Sequence changes in a minibinder against a Fibrisoma carrier domain protein

The target is a carrier domain-containing protein from Fibrisoma, or possibly one domain of it.

Target sequence: MTNDFDMTDSMNAPVRRMLREMGVRQEALTNEADLTLDLGLDSLDRIDLLVQLEIRYGIRIVDQEWHRLHTIRQMEYYVAEQIGRKRCLTSSLVKADIETAA

Starting binder sequence: NPPGSRFTIEVDVDGRRYVFTVDASLLRGRSPRFQRRARYYARRLARNPELAGPRLVAAVRRYEETGDEEDLEALFVLLFAIALERQARQ

In silico complex, binder last:
Amino acid sequence: MTNDFDMTDSMNAPVRRMLREMGVRQEALTNEADLTLDLGLDSLDRIDLLVQLEIRYGIRIVDQEWHRLHTIRQMEYYVAEQIGRKRCLTSSLVKADIETAA
Amino acid sequence: NPPGSRFTIEVDVDGRRYVFTVDASLLRGRSPRFQRRARYYARRLARNPELAGPRLVAAVRRYEETGDEEDLEALFVLLFAIALERQARQ
Repeated sequence: MTNDFDMTDSMNAPVRRMLREMGVRQEALTNEADLTLDLGLDSLDRIDLLVQLEIRYGIRIVDQEWHRLHTIRQMEYYVAEQIGRKRCLTSSLVKADIETAA
Repeated sequence: NPPGSRFTIEVDVDGRRYVFTVDASLLRGRSPRFQRRARYYARRLARNPELAGPRLVAAVRRYEETGDEEDLEALFVLLFAIALERQARQ
């Protein structure tokens, strides 16, 4: 499937789906819900959400842009935009081989 | 020392290598809230262990960006969660 954003059902939107999997009740997932103030997610929960979205949908989420977003609507719009672009993640993380001692 | 409580966790973030040494037995010295978070995320990691690396990368990046104490604490919670999950597999 080349387009995952035929969104006639907001319950299947990417951010809402991940939040439900993290245990957030469906009735709390309104467009205006603030992830921190209304849903009680801390910074590690927000990182978890970011990582799962990147992996599940094959997108790159720019950390600085992500952490300026506060509501489900903002995040869904951002994620939909990234999915529509389908950015190639060819920029490689350079792995340095370093032996370490505990 | 109990065997298997100390772990070296290595991650590459944007071309930089980070090496963390975490002693899971030191979790007892953290606040009860910290301990509950670490155990919670360890159970989540047990279900999806492949996410540990990407999550650690993201947590390091966030702290490098902000310098905030909350982001440092999140990084430490995640490191303990990884150590706990590794300990449980032994």

Every structure described here is a computational prediction, and every outcome comes from scoring its binding interface rather than from measurement.

1. L26A + R44L + E85D gives a poorer predicted binder than the starting design, which remains the parent, the design on which the next step builds. The changes trim a leucine in binder helix 1, replace a positive charge with a hydrophobic side chain in helix 2, and shorten an acid in helix 4. Neither design is placed reliably on the target, so contacts cannot explain the difference.

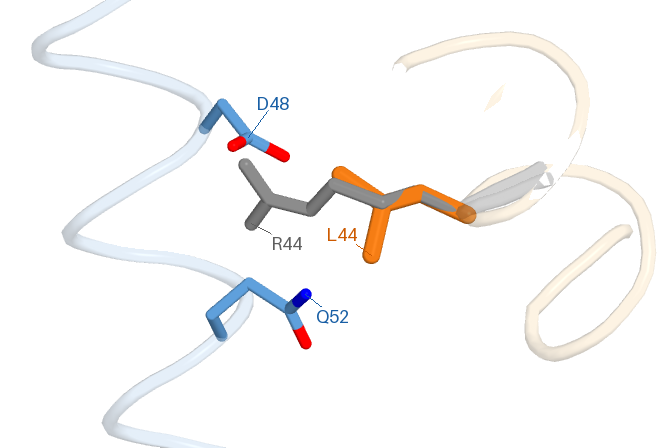
Close-up of R44L near target D48 and Q52, with the old side chain in gray, the new one in orange and target residues in blue. Dashes in these pictures mark polar contacts in a single prediction; some don't hold up in repeat predictions, and the text doesn't count them.

2. R44H + R55N is inferior by the score and is discarded. Arginines in binder helices 2 and 3 give way to shorter, largely neutral side chains. Less positive charge may be a disadvantage against an acidic target, but with the binding mode still uncertain, this is conjecture.

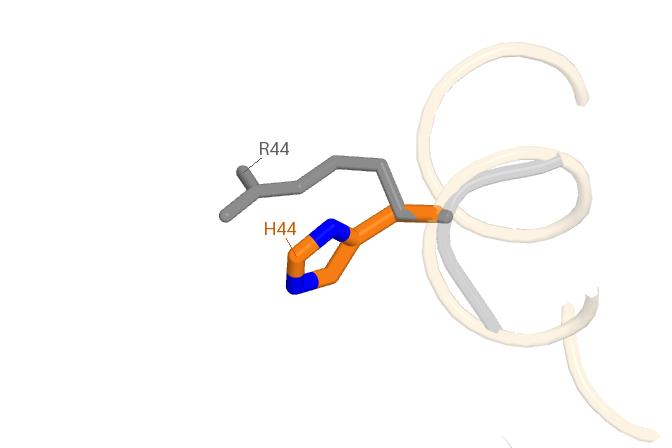
Close-up of R44H, with no target residue near enough to be drawn.

3. With V19Y + P54G + R61I, predicted binding is reduced, and the starting design stays the parent. Binder strand 2 receives a bulky aromatic ring, while helix 3 exchanges a rigid proline for a flexible glycine and an arginine for a hydrophobic residue. There is again no dependable model of the complex from which to read a cause.

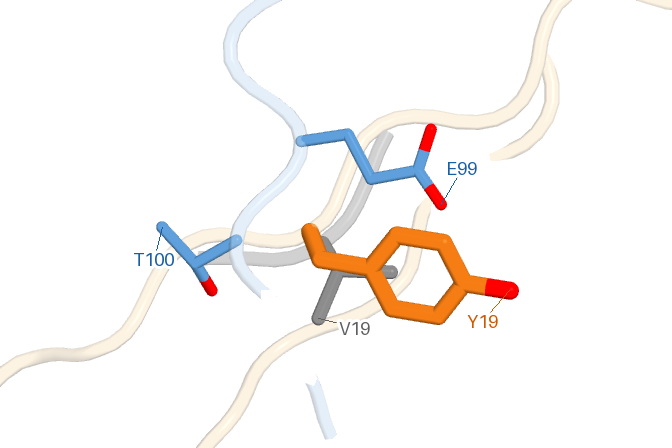
Close-up of V19Y with target E99 and T100.

4. E10S is a better predicted binder and becomes the parent. The binder now takes up a well-defined position on the target, although the new serine, in strand 1, makes no consistent contact with it. The gain belongs to this single change, but no direct interaction accounts for it. One possibility is that removing a negative charge eases the approach to the target segment bearing D97 and E99.

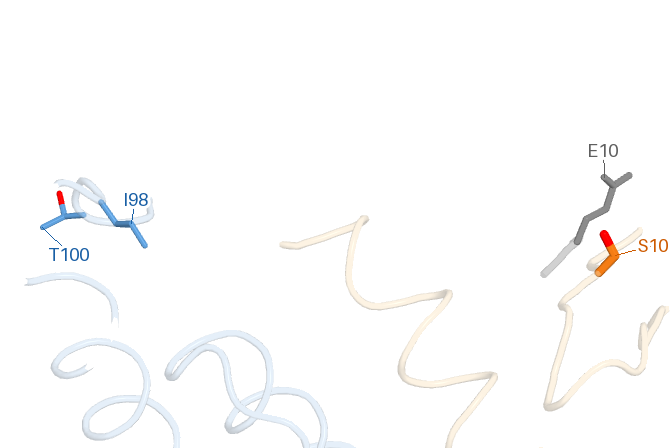
Close-up of E10S with target I98 and T100.

5. R55W + E65R improves the modelled interface greatly, and both changes, which lie in binder helix 3, are carried forward. R55 in the parent forms a salt bridge with target D48 and lies against target V51. Tryptophan keeps the V51 contact and both hydrogen-bonds to and rests against D48, as suits a broad ring with an NH donor. At binder position 65, either side chain touches target Q64, but arginine adds a salt bridge to target D63, which glutamate cannot do. Binder R62 also gains a salt bridge to that aspartate, while binder L51 parts from target I55. Better packing and better charge matching may both contribute; this step does not separate them.

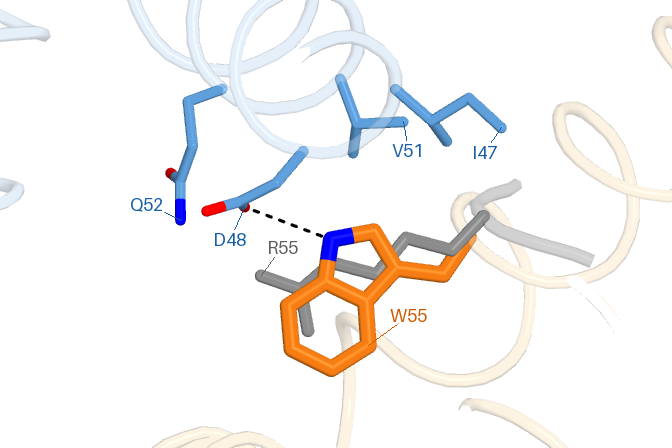
Close-up of R55W with target I47, D48, V51 and Q52.

6. R33D + Y41L + R44L is expected to be a far weaker binder, so the parent stands. All three positions are in binder helix 2. In the parent, R33 pairs with target D42 and R44 with target D48, while Y41 lies against target L44 and D48 and hydrogen-bonds to target D45. The variant can no longer be docked with confidence. Reversing one positive charge and removing another probably spoils the match to this acidic patch, though the loss of the ring may also matter.

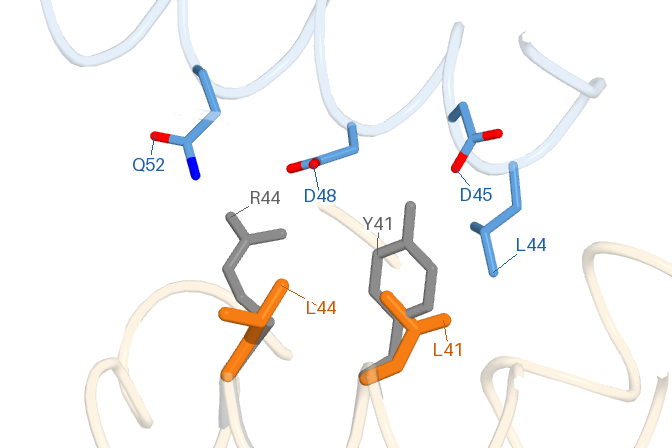
Close-up of Y41L and R44L with target L44, D45, D48 and Q52.

7. T8V + Y41F + R62A is superior by the score and becomes the parent. In binder helix 2, F41 retains the packing against target L44 and D48 but, lacking a hydroxyl, loses the hydrogen bond to target D45. In helix 3, R62 had a salt bridge to target D63 and contacts with target I47 and H67, whereas alanine only grazes I47 and D63. The binder shifts, and its W55 stops packing against target D48. Meanwhile strand 1 engages: V8, unlike the threonine before it, forms a backbone hydrogen bond with target E99, binder R6 forms one with target A101, and binder F7 settles against target I98 and E99. Valine favors extended strands, and this pairing plausibly outweighs the losses, but no single change can be credited.

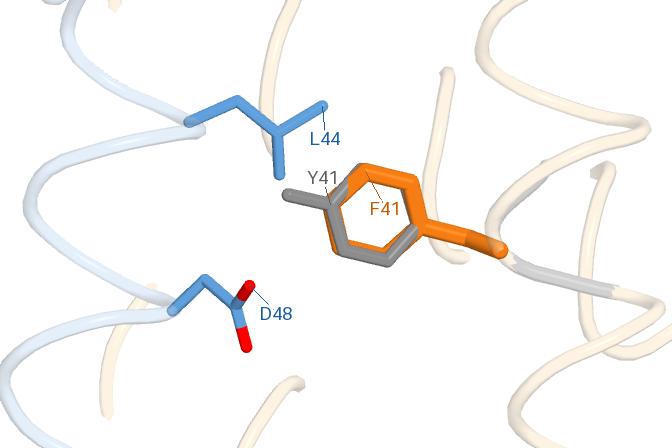
Close-up of Y41F with target L44 and D48.

8. R6Y + Q90L leaves predicted binding essentially unchanged and is not kept. In binder strand 1, Y6 lacks the backbone hydrogen bond to target A101, and at the binder's C-terminus, L90 loses a glancing contact with target T100. Binder F7 also leaves target I98 and E99, and binder R86 loses its hydrogen bond to the I98 backbone. These contacts with the target's tail appear to be dispensable here.

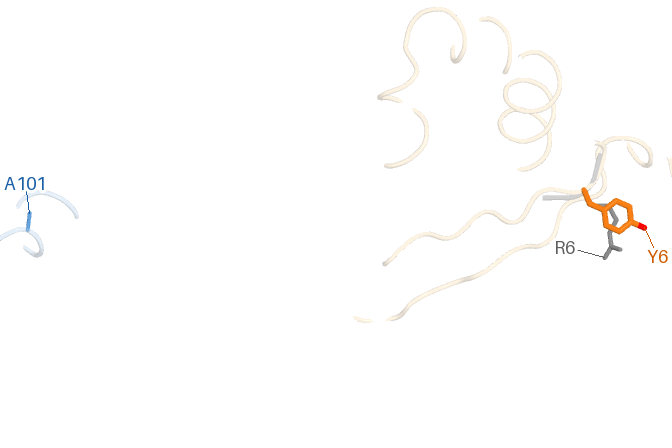
Close-up of R6Y with target A101.

9. R65E + R86L is about level with the parent by the score, and the parent is retained. In binder helix 3, R65 now touches and hydrogen-bonds to target H67; glutamate instead lies against target Q64 and H67 without that bond. In helix 4, leucine gives up the hydrogen bond and packing that R86 makes with target I98. Binder F7 and I82 also lose their hold on the tail, while binder A62 gains packing against target I47. The tolerated return to glutamate hints that R55W mattered more in step 5, although the pose has since moved.

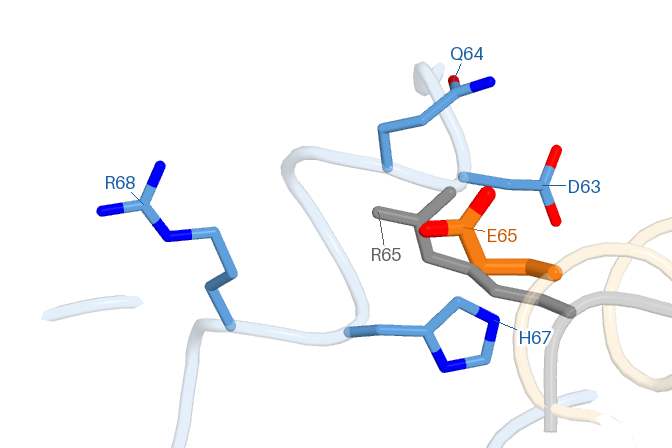
Close-up of R65E with target D63, Q64, H67 and R68.

10. S10Y + R86W is expected to bind about as well as the parent and is set aside. In the parent, S10 of strand 1 makes a backbone hydrogen bond with target D97, and R86 of helix 4 holds target I98. Neither aromatic replacement finds a lasting contact. The backbone bonds from binder R6 and V8 disappear too, as does the contact of binder F7 with target E99. That so much pairing can go at no clear cost argues against explaining step 7 by strand pairing alone.

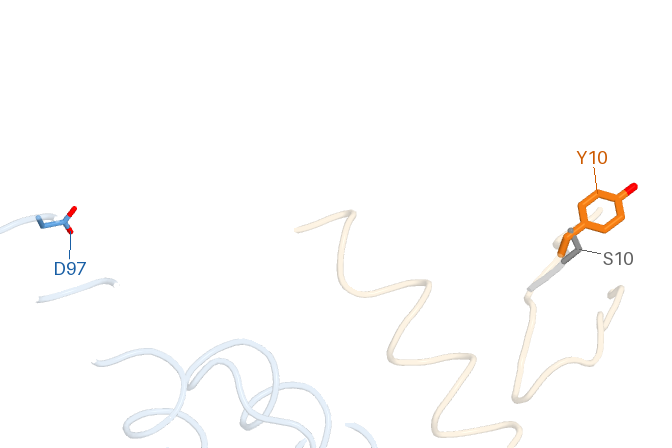
Close-up of S10Y with target D97.

11. With F41L + I82V, the modelled interface holds roughly steady, and neither change is adopted. Leucine in binder helix 2 still meets target L44 but no longer reaches target D48, and valine in helix 4 meets target I98 as isoleucine does. Both sites seem to accept a smaller side chain that preserves the hydrophobic contact.

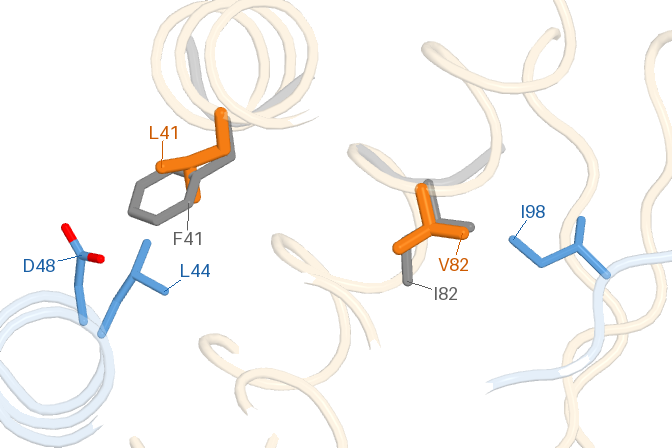
Close-up of F41L and I82V with target L44, D48 and I98.

12. P3L + R37K + Q87R is a comparable predicted binder, so the parent stays. R37, in binder helix 2, forms salt bridges with target D42 and D45 and lies along target L44. Lysine keeps D42 and L44 but loses D45, consistent with its smaller charged group. L3, in a binder loop, brushes target A101 where proline makes no regular contact, and position 87 in helix 4 stays out of the interface. Binder V8, V11 and P54 gain packing against target A101, A96 and L93, respectively. Lysine seems adequate at 37, though these gains could mask a cost.

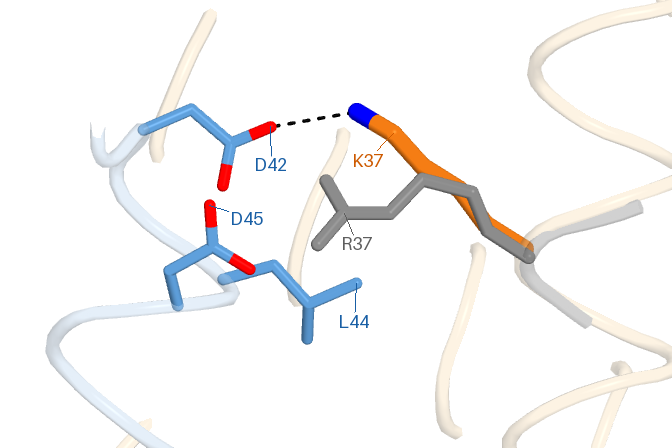
Close-up of R37K with target D42, L44 and D45.

13. R6L + R37E sharply reduces predicted binding and is rejected. The parent's backbone bond from R6 to target A101 and its salt bridges from R37 to target D42 and D45 give way to a complex with no reliable arrangement. Since binder position 6 tolerates tyrosine in step 8, R37E is the likelier cause: it would put a carboxylate beside those aspartates, where lysine preserves the attraction.

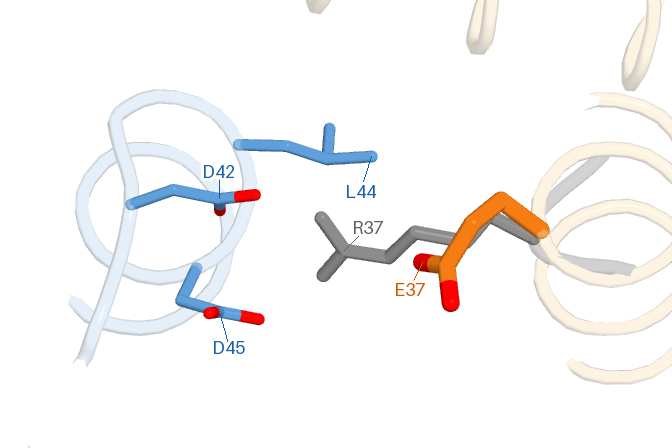
Close-up of R37E with target D42, L44 and D45.

14. On making R37I + A74L, the modelled interface deteriorates severely, and the parent is kept. The binder's placement again becomes uncertain. Isoleucine at 37 could in principle pack against target L44, but it cannot form the salt bridges. A74, in binder helix 4, sits against target S43 and L44, where leucine may not fit. Lost charge, crowding or both could be responsible.

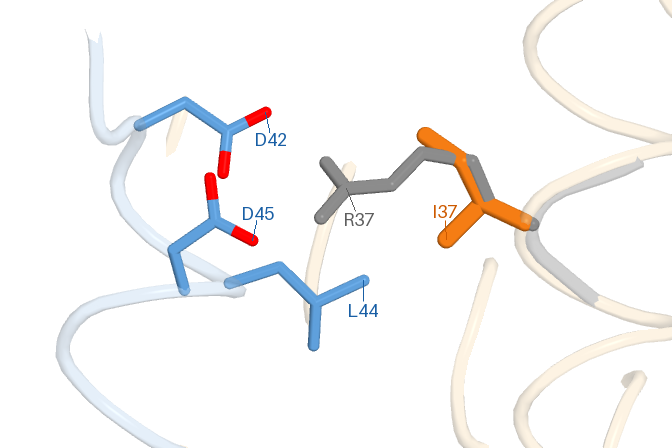
Close-up of R37I with target D42, L44 and D45.

15. R44D + W55H + E70W is far inferior by the score and is dropped. No trustworthy binding mode remains. Aspartate at binder position 44 would face target D48 with a like charge in place of a salt bridge, and histidine at 55 offers a smaller ring to target D48 and V51. E70, in binder helix 4, touches target D42 and S43 and hydrogen-bonds to the S43 backbone. Tryptophan would relieve its charge repulsion with D42 but add considerable bulk. The reversal at 44 is a plausible cause, though it is not isolated.

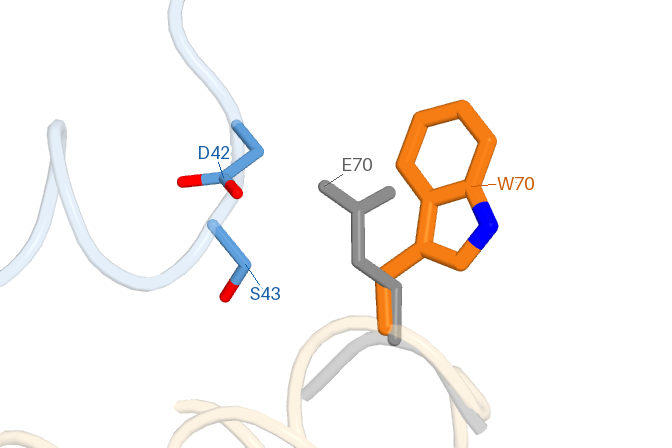
Close-up of E70W with target D42 and S43.

16. After V8A + E70D, predicted binding is about the same, and the parent is not replaced. The shorter acid at binder position 70 withdraws from target D42 and only skims target S43, so reduced repulsion may offset the lost hydrogen bond. In strand 1, A8 lacks the backbone bond to target E99, and binder R6 and F7 lose their contacts with target A101, I98 and E99, again without an evident penalty.

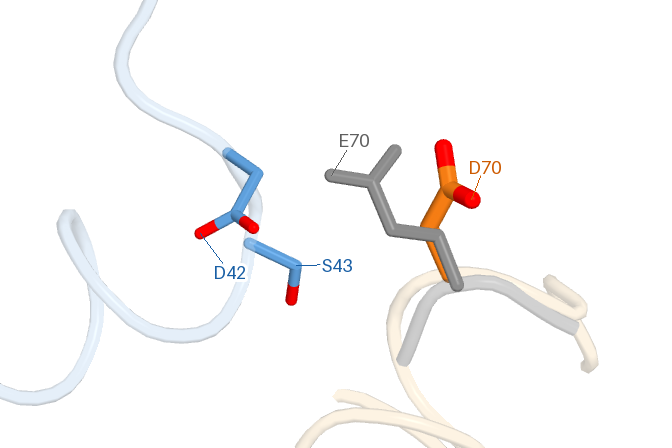
Close-up of E70D with target D42 and S43.

The best design overall is the one from step 7, carrying T8V + E10S + Y41F + R55W + R62A + E65R. It is expected to be a far stronger binder than the starting design, and its interface is modelled with confidence.

Final binder sequence: NPPGSRFVISVDVDGRRYVFTVDASLLRGRSPRFQRRARYFARRLARNPELAGPWLVAAVRAYERTGDEEDLEALFVLLFAIALERQARQ

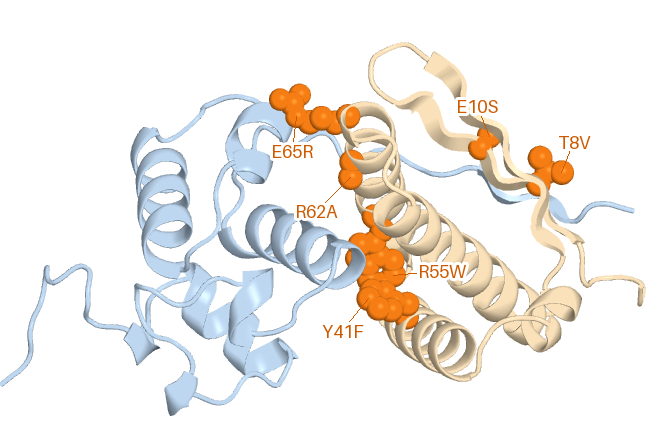
The whole final complex, with the target in pale blue, the binder in pale orange and the side chains that differ from the start as orange spheres.

The predictions chiefly favor positive charge on binder helix 2, facing the target's acidic patch: R33 with target D42, R37 with target D42 and D45, and R44 with target D48. Lysine appears acceptable at 37. Every variant with an acidic or hydrophobic residue at one of these positions is a poorer predicted binder, although each carries other changes too.

They also favor hydrophobic cover for target L44, supplied by binder F41, A74, V77 and L78. Leucine can serve at 41, while 74 is probably best kept small. On helix 3, tryptophan at 55 suits the neighboring polar D48 and nonpolar V51 of the target, and position 65 accepts either arginine or glutamate.

In binder strand 1, the predictions prefer a neutral residue to glutamate at 10, with both serine and tyrosine accepted. The contacts that strand 1 and R86 make with the target's tail, D97 to A101, can be loosened with little predicted effect, so this edge offers room for variation. What the predictions most discourage is giving up the charge pairing on helix 2.